User: I have a nanobody and its target, subunit IIB of a PTS sugar transporter from Enterobacteriaceae. How does the starting design sit?

Target: MAILNLIRIDERLIHGQIVTSWVAKSRANTIVIADDEVYQDELQCDLLSMVTPPDIELKIKSVADAAAYINSPENSHVLLLVKTPGVVNSLIDHGVKLDDINVGNMGSKSNRTKYATTLWLTDEERNDFNKLLLLGKRVHLQVLPTDSAIELSQLLRK

Starting binder: QVQLVESGGGSVQAGGSLRLSCAASGSTSRISATGWYRQAPGKQRELVAAILRDGDIGYADFVKGRFTISRDNAKNTVYLQMNSLKPEDTAVYYCKAGQNPYRNDFEYSNYWGQGTQVTVSS

Predicted starting complex, target first:
Amino acid sequence: MAILNLIRIDERLIHGQIVTSWVAKSRANTIVIADDEVYQDELQCDLLSMVTPPDIELKIKSVADAAAYINSPENSHVLLLVKTPGVVNSLIDHGVKLDDINVGNMGSKSNRTKYATTLWLTDEERNDFNKLLLLGKRVHLQVLPTDSAIELSQLLRK
Amino acid sequence: QVQLVESGGGSVQAGGSLRLSCAASGSTSRISATGWYRQAPGKQRELVAAILRDGDIGYADFVKGRFTISRDNAKNTVYLQMNSLKPEDTAVYYCKAGQNPYRNDFEYSNYWGQGTQVTVSS
Repeated sequence: MAILNLIRIDERLIHGQIVTSWVAKSRANTIVIADDEVYQDELQCDLLSMVTPPDIELKIKSVADAAAYINSPENSHVLLLVKTPGVVNSLIDHGVKLDDINVGNMGSKSNRTKYATTLWLTDEERNDFNKLLLLGKRVHLQVLPTDSAIELSQLLRK
Repeated sequence: QVQLVESGGGSVQAGGSLRLSCAASGSTSRISATGWYRQAPGKQRELVAAILRDGDIGYADFVKGRFTISRDNAKNTVYLQMNSLKPEDTAVYYCKAGQNPYRNDFEYSNYWGQGTQVTVSS
């Protein structure tokens, strides 16, 4: 059975030592990326493959196909990467069972409000996180495994 | 439609430097990523470096630290600065751009330049 060891929201998906650290922490042997735009973009897929550690299997899929893979009888330990909380909600709508969600860097943009140094959100993104919290999911901001995890419920009270 | 024109290739001694340019024209506002590939004789084409629309950059392990990709948005041009060149860097270097779909048509478009020869002699 495919086992979802960790789901992480990171708008950069696979980058530098951050991905290596989270692969090690989660003990994953497979990275699954769920993104309806990236899986069609040959150059982005080539880049993601190039920066993935060589001993880790990479699967880049549409949201629907990623959900099907997670629920499949595959014998894998999965680190699931997505860019947005909206994709996490969509995965749940497609039948993925998950309880804990890691949030990485979501940086400053003109239409985002600051909730923490590495957490800037639009109103839509805030609403998507609130949906997850209302479903009883544990949502934690933690950029590196060595950082203290901060519950998003505490940050979103603003 | 996007057209890509590479320049800056040539012959150089080992340890030397070259700067490749990839000038894009046409419908460039929809380019999602630009990258440099290379193909040595008898080998498969391989990704060297890429820069995404949002500025994220990736390098192949074999060139990290020696090559730098950058972008000048005003000129619609992506550069590959190649330093400390080695004979094994000899290849045809190709620019590639991917373009996001902006309509109900979800097909991605990929555009290639003509290639520019880089020759590094020992």

Reply: Every structure here is modeled, so each effect on binding is a prediction. Numbering runs sequentially along each chain, without an antibody scheme.

The binder covers a helical stretch of the target. Its A33, Y37, L47, A50, L52 and A60 lie against a greasy patch formed by target L43, L47 and M50. Binder S32 and Y37 hydrogen bond to target D41 and D46 respectively, while binder D56 and K96 form salt bridges with target R12 and E42.

User: The first trial swaps F to A at position 106, in CDR3, where the ring grazes target Q40. Does that strengthen binding?

Reply: Yes, predicted binding strengthens, and this becomes the parent for the next swaps. The alanine makes no steady contact, but binder A50 now meets target L43 and binder N110 meets target E42. Losing the ring may let the binder settle closer.

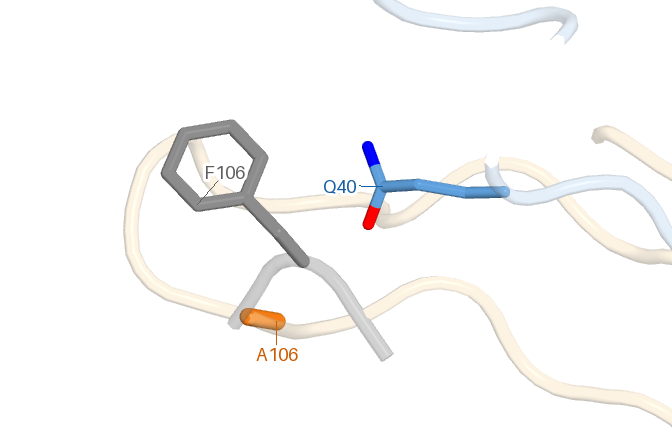
F to A at position 106 near target Q40, with the old side chain gray, the new one orange and target residues blue. Dashes in these pictures mark polar contacts in a single prediction; only those that persist from model to model count as bonds in the text.

User: Take A to M at position 50, G to K at 98 and Y to D at 108. The old residues respectively meet target L43, skim D41, and lie on Q40 and D41, hydrogen bonding to the latter. Would binding be unaffected?

Reply: No, predicted binding drops sharply, with no reliable pose. Aspartate beside target D41 could be repelled, and the larger side chains could crowd the interface.

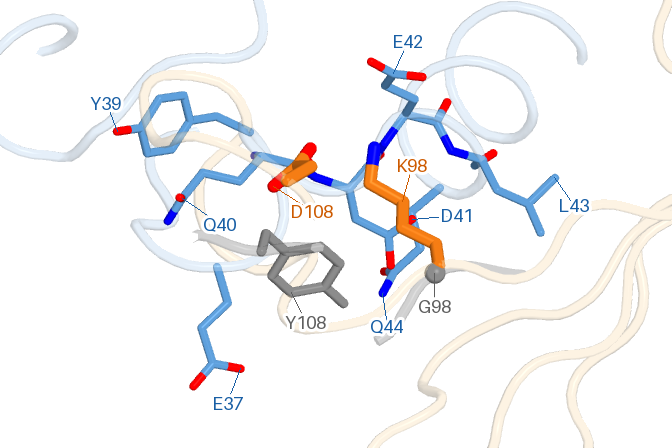
The swaps at 98 and 108 around target Q40 and D41, overlaid on the parent's pose.

User: Suppose we introduce I to T at position 57, which has no steady contact, with G to S at 98 and Y to H at 108, both by target D41. Should we expect improvement?

Reply: Yes, improvement is expected, and this is the new parent. Binder S98 hydrogen bonds to target D41, H108 lies against target E37, Q40 and D41, and T57 stays clear. Some packing shifts, with binder A50 moving from target L43 to L47. Polar side chains plausibly suit this acidic edge, though no single swap can take the credit.

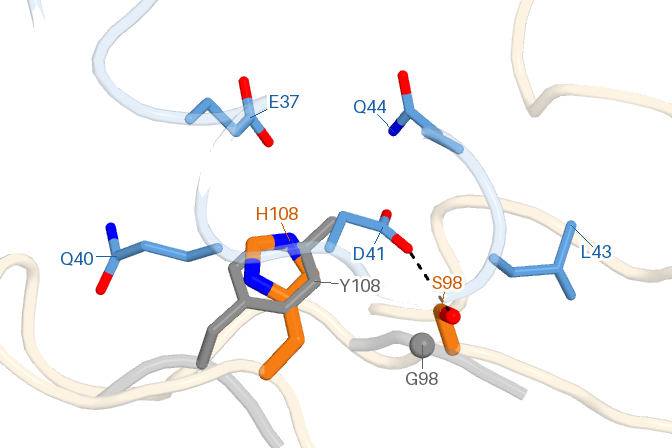
The swaps at 98 and 108 near target E37, Q40 and D41.

User: Binder G58 brushes target L47 and M50. Tell me whether G to F at position 58 gains or loses affinity.

Reply: It loses a great deal of predicted affinity. The ring reaches target L47 and V51, but binder A50 and A60 lose hold of target L47 and M50. It probably wedges the surfaces apart.

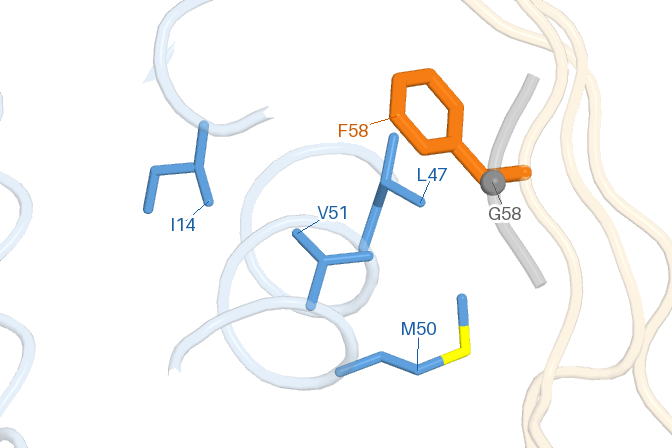
G to F at position 58 beside target L47, M50 and V51.

User: Consider T to S at position 34, L to Y at 52, S to A at 98 and D to N at 105. T34 skims target L43, L52 rests on target Q44 and L47, S98 bonds to target D41, and D105 is free. Do these improve or spoil binding?

Reply: They spoil it badly in the prediction, leaving no dependable pose. Alanine cannot keep serine's hydrogen bond, which may contribute.

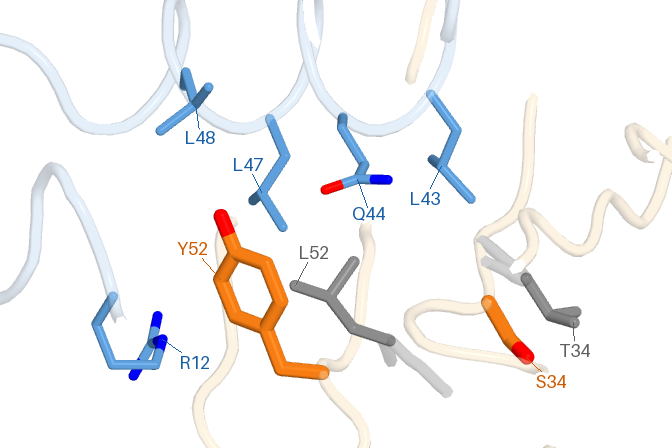
The swaps at 34 and 52 near target L43, Q44 and L47.

User: Assess A to F at position 33, G to V at 58, Y to W at 59 and S to M at 98. A33 rests on target L43, G58 and Y59 graze target M50, and S98 bonds to target D41.

Reply: A large loss of affinity is likely, and the placement becomes uncertain. Every swap adds bulk, so crowding is plausible.

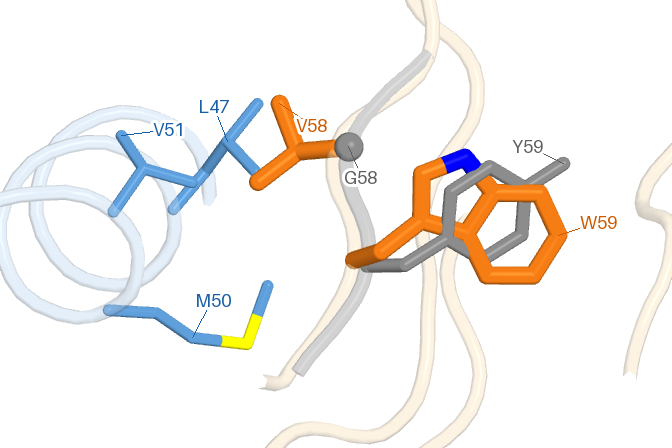
The swaps at 58 and 59 by target L47, M50 and V51, overlaid on the parent's pose.

User: Does binding strengthen with A to Q at position 50, L to W at 52, D to G at 56 and S to A at 98? The first two touch target L47, and the others pair with target R12 and D41.

Reply: No, predicted binding is much weaker, without a settled pose. Polar links vanish while larger residues press on the helix, and either could matter.

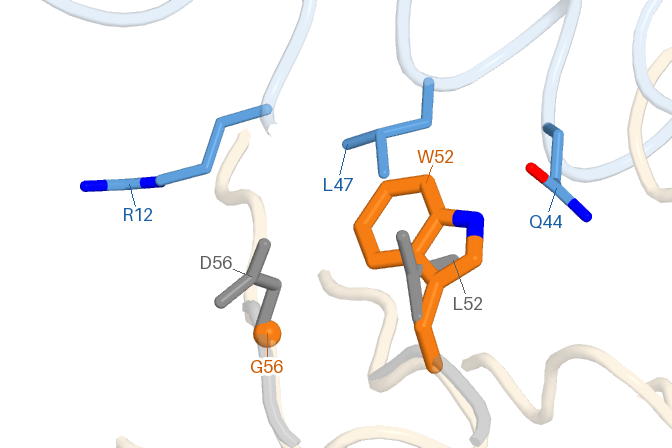
The swaps at 52 and 56 near target R12, Q44 and L47, overlaid on the parent's pose.

User: Would S to Y at position 32, D to E at 56 and G to L at 58 leave binding unaffected? The originals bond to target D41, bridge to R12 and brush L47 and M50, respectively.

Reply: No, modeled binding falls steeply, and no convincing pose emerges. Glutamate keeps the charge, so bulk at 58 or 32 is the likelier culprit.

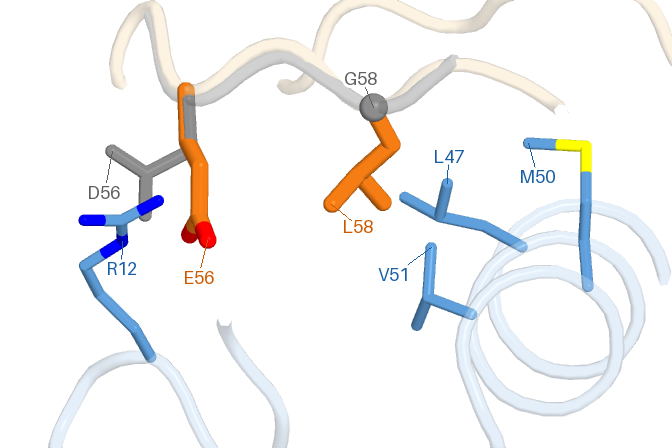
The swaps at 56 and 58 near target R12, L47 and M50, overlaid on the parent's pose.

User: Should we expect improvement from S to F at position 29, S to E at 98, H to Y at 108 and N to E at 110? S29 is free, S98 and H108 contact target D41, and N110 skims target E42.

Reply: No, expect a severe decline, with the docking unresolved. The new glutamates would face an acidic surface, suggesting repulsion.

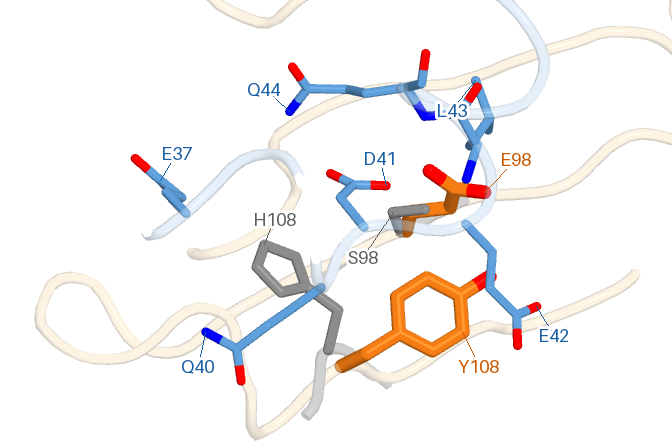
The swaps at 98 and 108 around target E37 and D41, overlaid on the parent's pose.

User: Does affinity rise or fall with N to L at position 100, Y to S at 102, R to P at 103 and N to D at 110? N100 and N110 graze target E37 and E42, and the others make no steady contact.

Reply: Neither; predicted affinity is about unchanged, so the parent stays. Binder L100 still grazes target E37, while S102 and P103 remain free. Binder D110 sits near the like charges of target D41 and E42, apparently too peripheral to cost much.

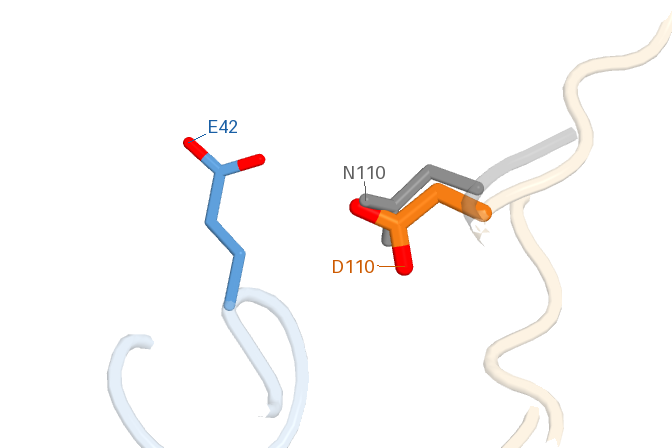
N to D at position 110 beside target E42.

User: Do A to E at position 50, D to S at 56, G to E at 58 and A to V at 97 help or hurt? A50 and G58 face target L47, D56 pairs with target R12, and A97 skims target L43.

Reply: They are predicted to hurt greatly, and no pose is trustworthy. Burying carboxylates against a greasy patch is probably costly.

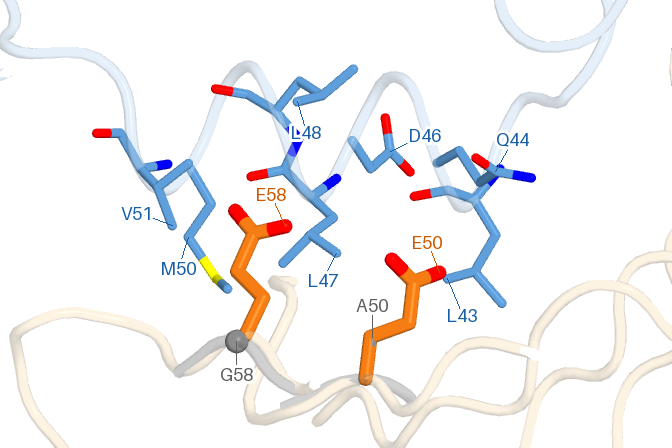
The swaps at 50 and 58 near target L47 and M50, overlaid on the parent's pose.

User: Assess A to M at position 50 alone, where alanine rests on target L47.

Reply: It is likely to lose much of its affinity, and the model cannot place it reliably. Even a flexible hydrophobic residue fails here, which suggests a lack of room. This swap could alone account for the second trial's decline.

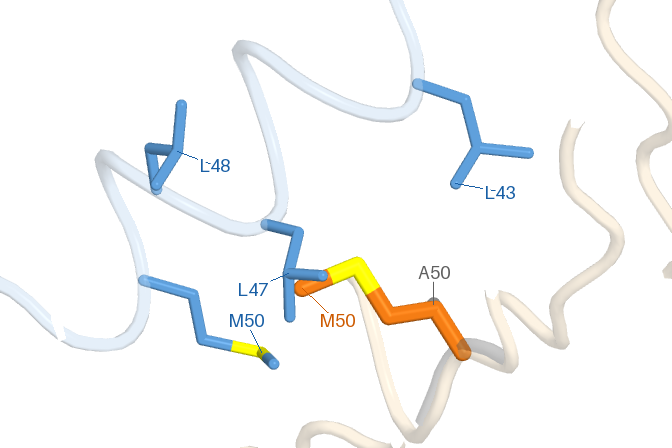
A to M at position 50 near target L43 and L47, overlaid on the parent's pose.

User: Does binding strengthen with D to W at position 56, R to P at 103, D to T at 105 and S to Y at 109? Only D56 has a steady contact, its salt bridge to target R12.

Reply: Yes, predicted binding strengthens, making this the parent. Binder W56 lies against target R12, possibly a cation–pi interaction, while the other new residues stay clear. Binder A106 reaches target E37, and H108 gains a hydrogen bond to target D41 as S32 loses its own. The salt bridge looks dispensable, but the gain belongs to the swaps together.

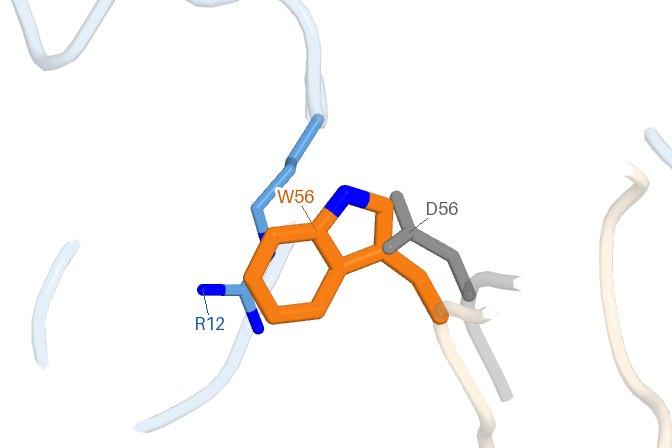
D to W at position 56 beside target R12.

User: Would G to L at position 35, L to F at 52, Y to F at 59 and H to Q at 108 leave binding unaffected? They currently skim target L43, rest on Q44 and L47, graze M50 and V51, and bond to D41, respectively.

Reply: No, computed binding plunges, with no credible pose. Leucine may not fit where glycine approached target L43, though nothing isolates it.

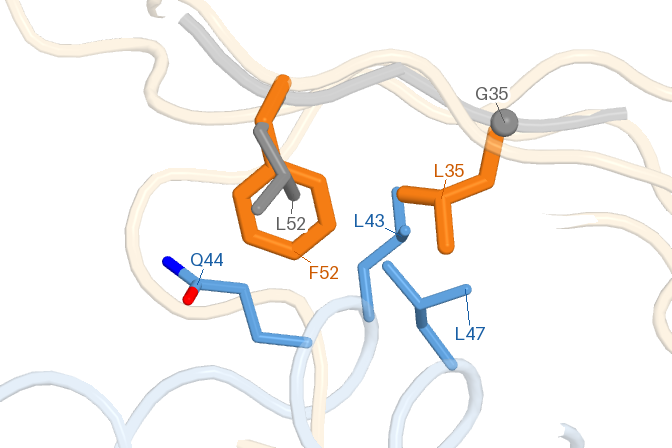
The swaps at 35 and 52 near target L43, Q44 and L47, overlaid on the parent's pose.

User: Binder A106 lies against target D36 and E37. Should A to P at position 106 improve things?

Reply: No, expect no meaningful change, and alanine stays. Proline keeps only the contact with target E37, so either compact residue seems adequate.

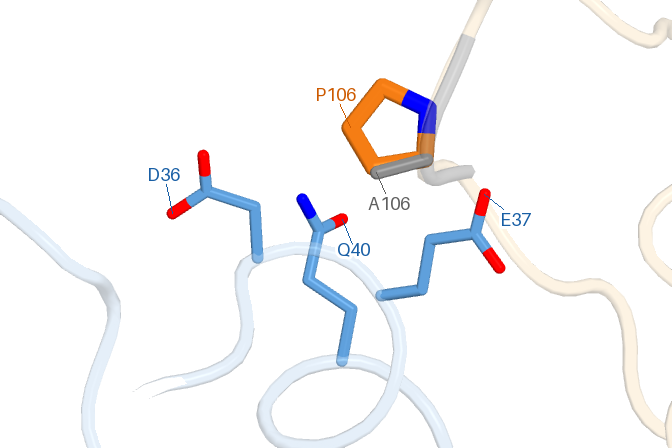
A to P at position 106 near target D36 and E37.

User: Binder H108 covers target E37, Q40 and D41, bonding to D41. Tell me whether H to Y at position 108 gains or loses affinity.

Reply: Neither; predicted affinity holds, and histidine stays. Tyrosine covers the same residues without the hydrogen bond, while binder S32 regains its bond to target D41, perhaps compensating.

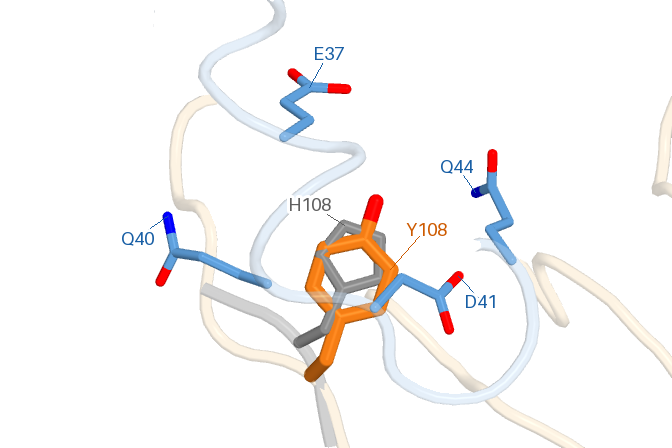
H to Y at position 108 near target E37, Q40 and D41.

User: Do A to T at position 33, L to F at 52, Y to K at 59 and S to Y at 98 improve or spoil binding? The originals meet target L43, Q44 and L47, M50 and V51, and D41, respectively.

Reply: They spoil predicted binding, though a pose survives. Binder T33 bonds to target D41, F52 keeps leucine's contacts, K59 grazes the helix, and Y98 trades serine's bond for packing. Binder A50 loses target L47, while A106 and H108 lose target E37. The added bulk may shift the binder enough to outweigh its new contacts.

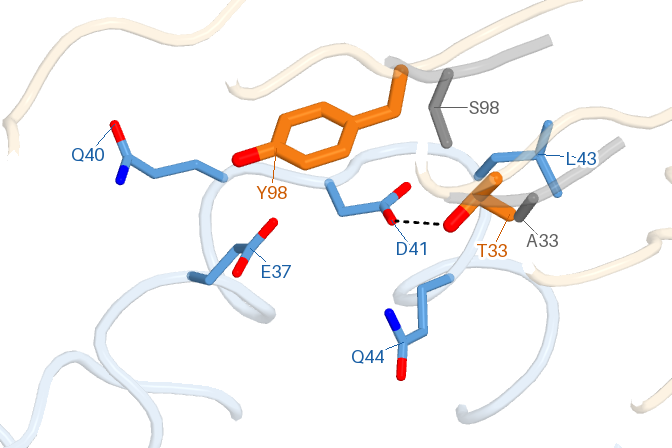
The swaps at 33 and 98 near target D41 and L43.

User: Binder N110 skims target E42. Assess N to K at position 110.

Reply: Affinity probably holds, so the parent stays. Lysine forms a salt bridge with target E42, but binder H108 loses target Q40. An exposed charge pair may be worth little here.

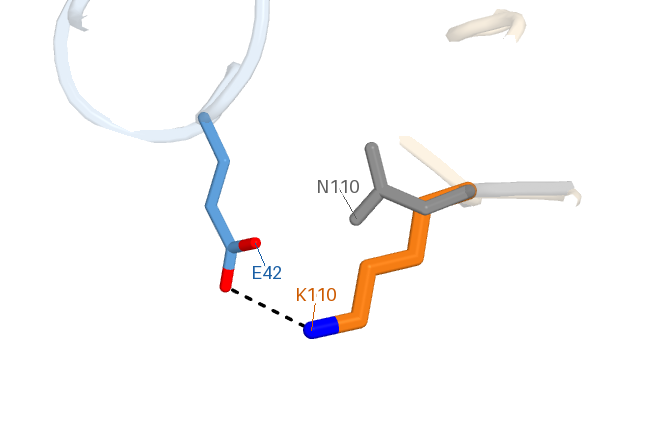
N to K at position 110 beside target E42.

User: Which design is best overall, and what does this target want?

Reply: The best comes from the thirteenth trial, with a confidently modeled interface and far better predicted binding than the start. It carries W56, T57, S98, P103, T105, A106, H108 and Y109.

Final binder: QVQLVESGGGSVQAGGSLRLSCAASGSTSRISATGWYRQAPGKQRELVAAILRDGWTGYADFVKGRFTISRDNAKNTVYLQMNSLKPEDTAVYYCKASQNPYPNTAEHYNYWGQGTQVTVSS

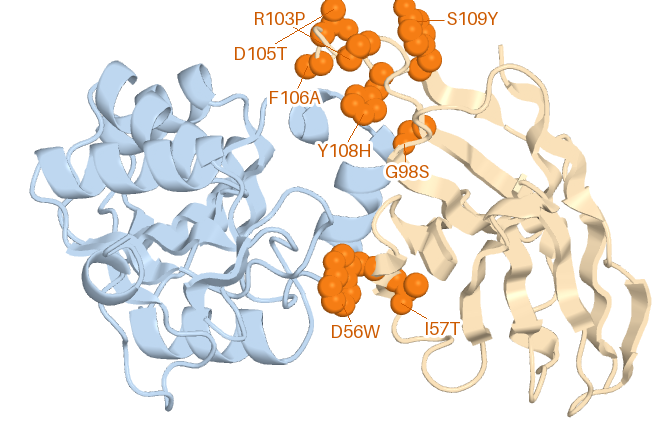
The final complex, target pale blue and binder pale orange, with side chains that differ from the start as orange spheres.

The predictions favor a close fit over target L43, L47 and M50, with small binder residues at 33, 50 and 60, glycine at 58, and leucines at 47 and 52. Along the acidic edge they favor binder Y37 at target D46, K96 at target E42, serine at 98 for target D41, histidine or tyrosine at 108, and alanine or proline at 106. Tryptophan at 56 appears to suit target R12.

They argue most directly against bulk at binder positions 50 and 58. Acidic residues at 98 or 108 also look unfavorable, though these appear only alongside other swaps, and charge at 110 makes little difference.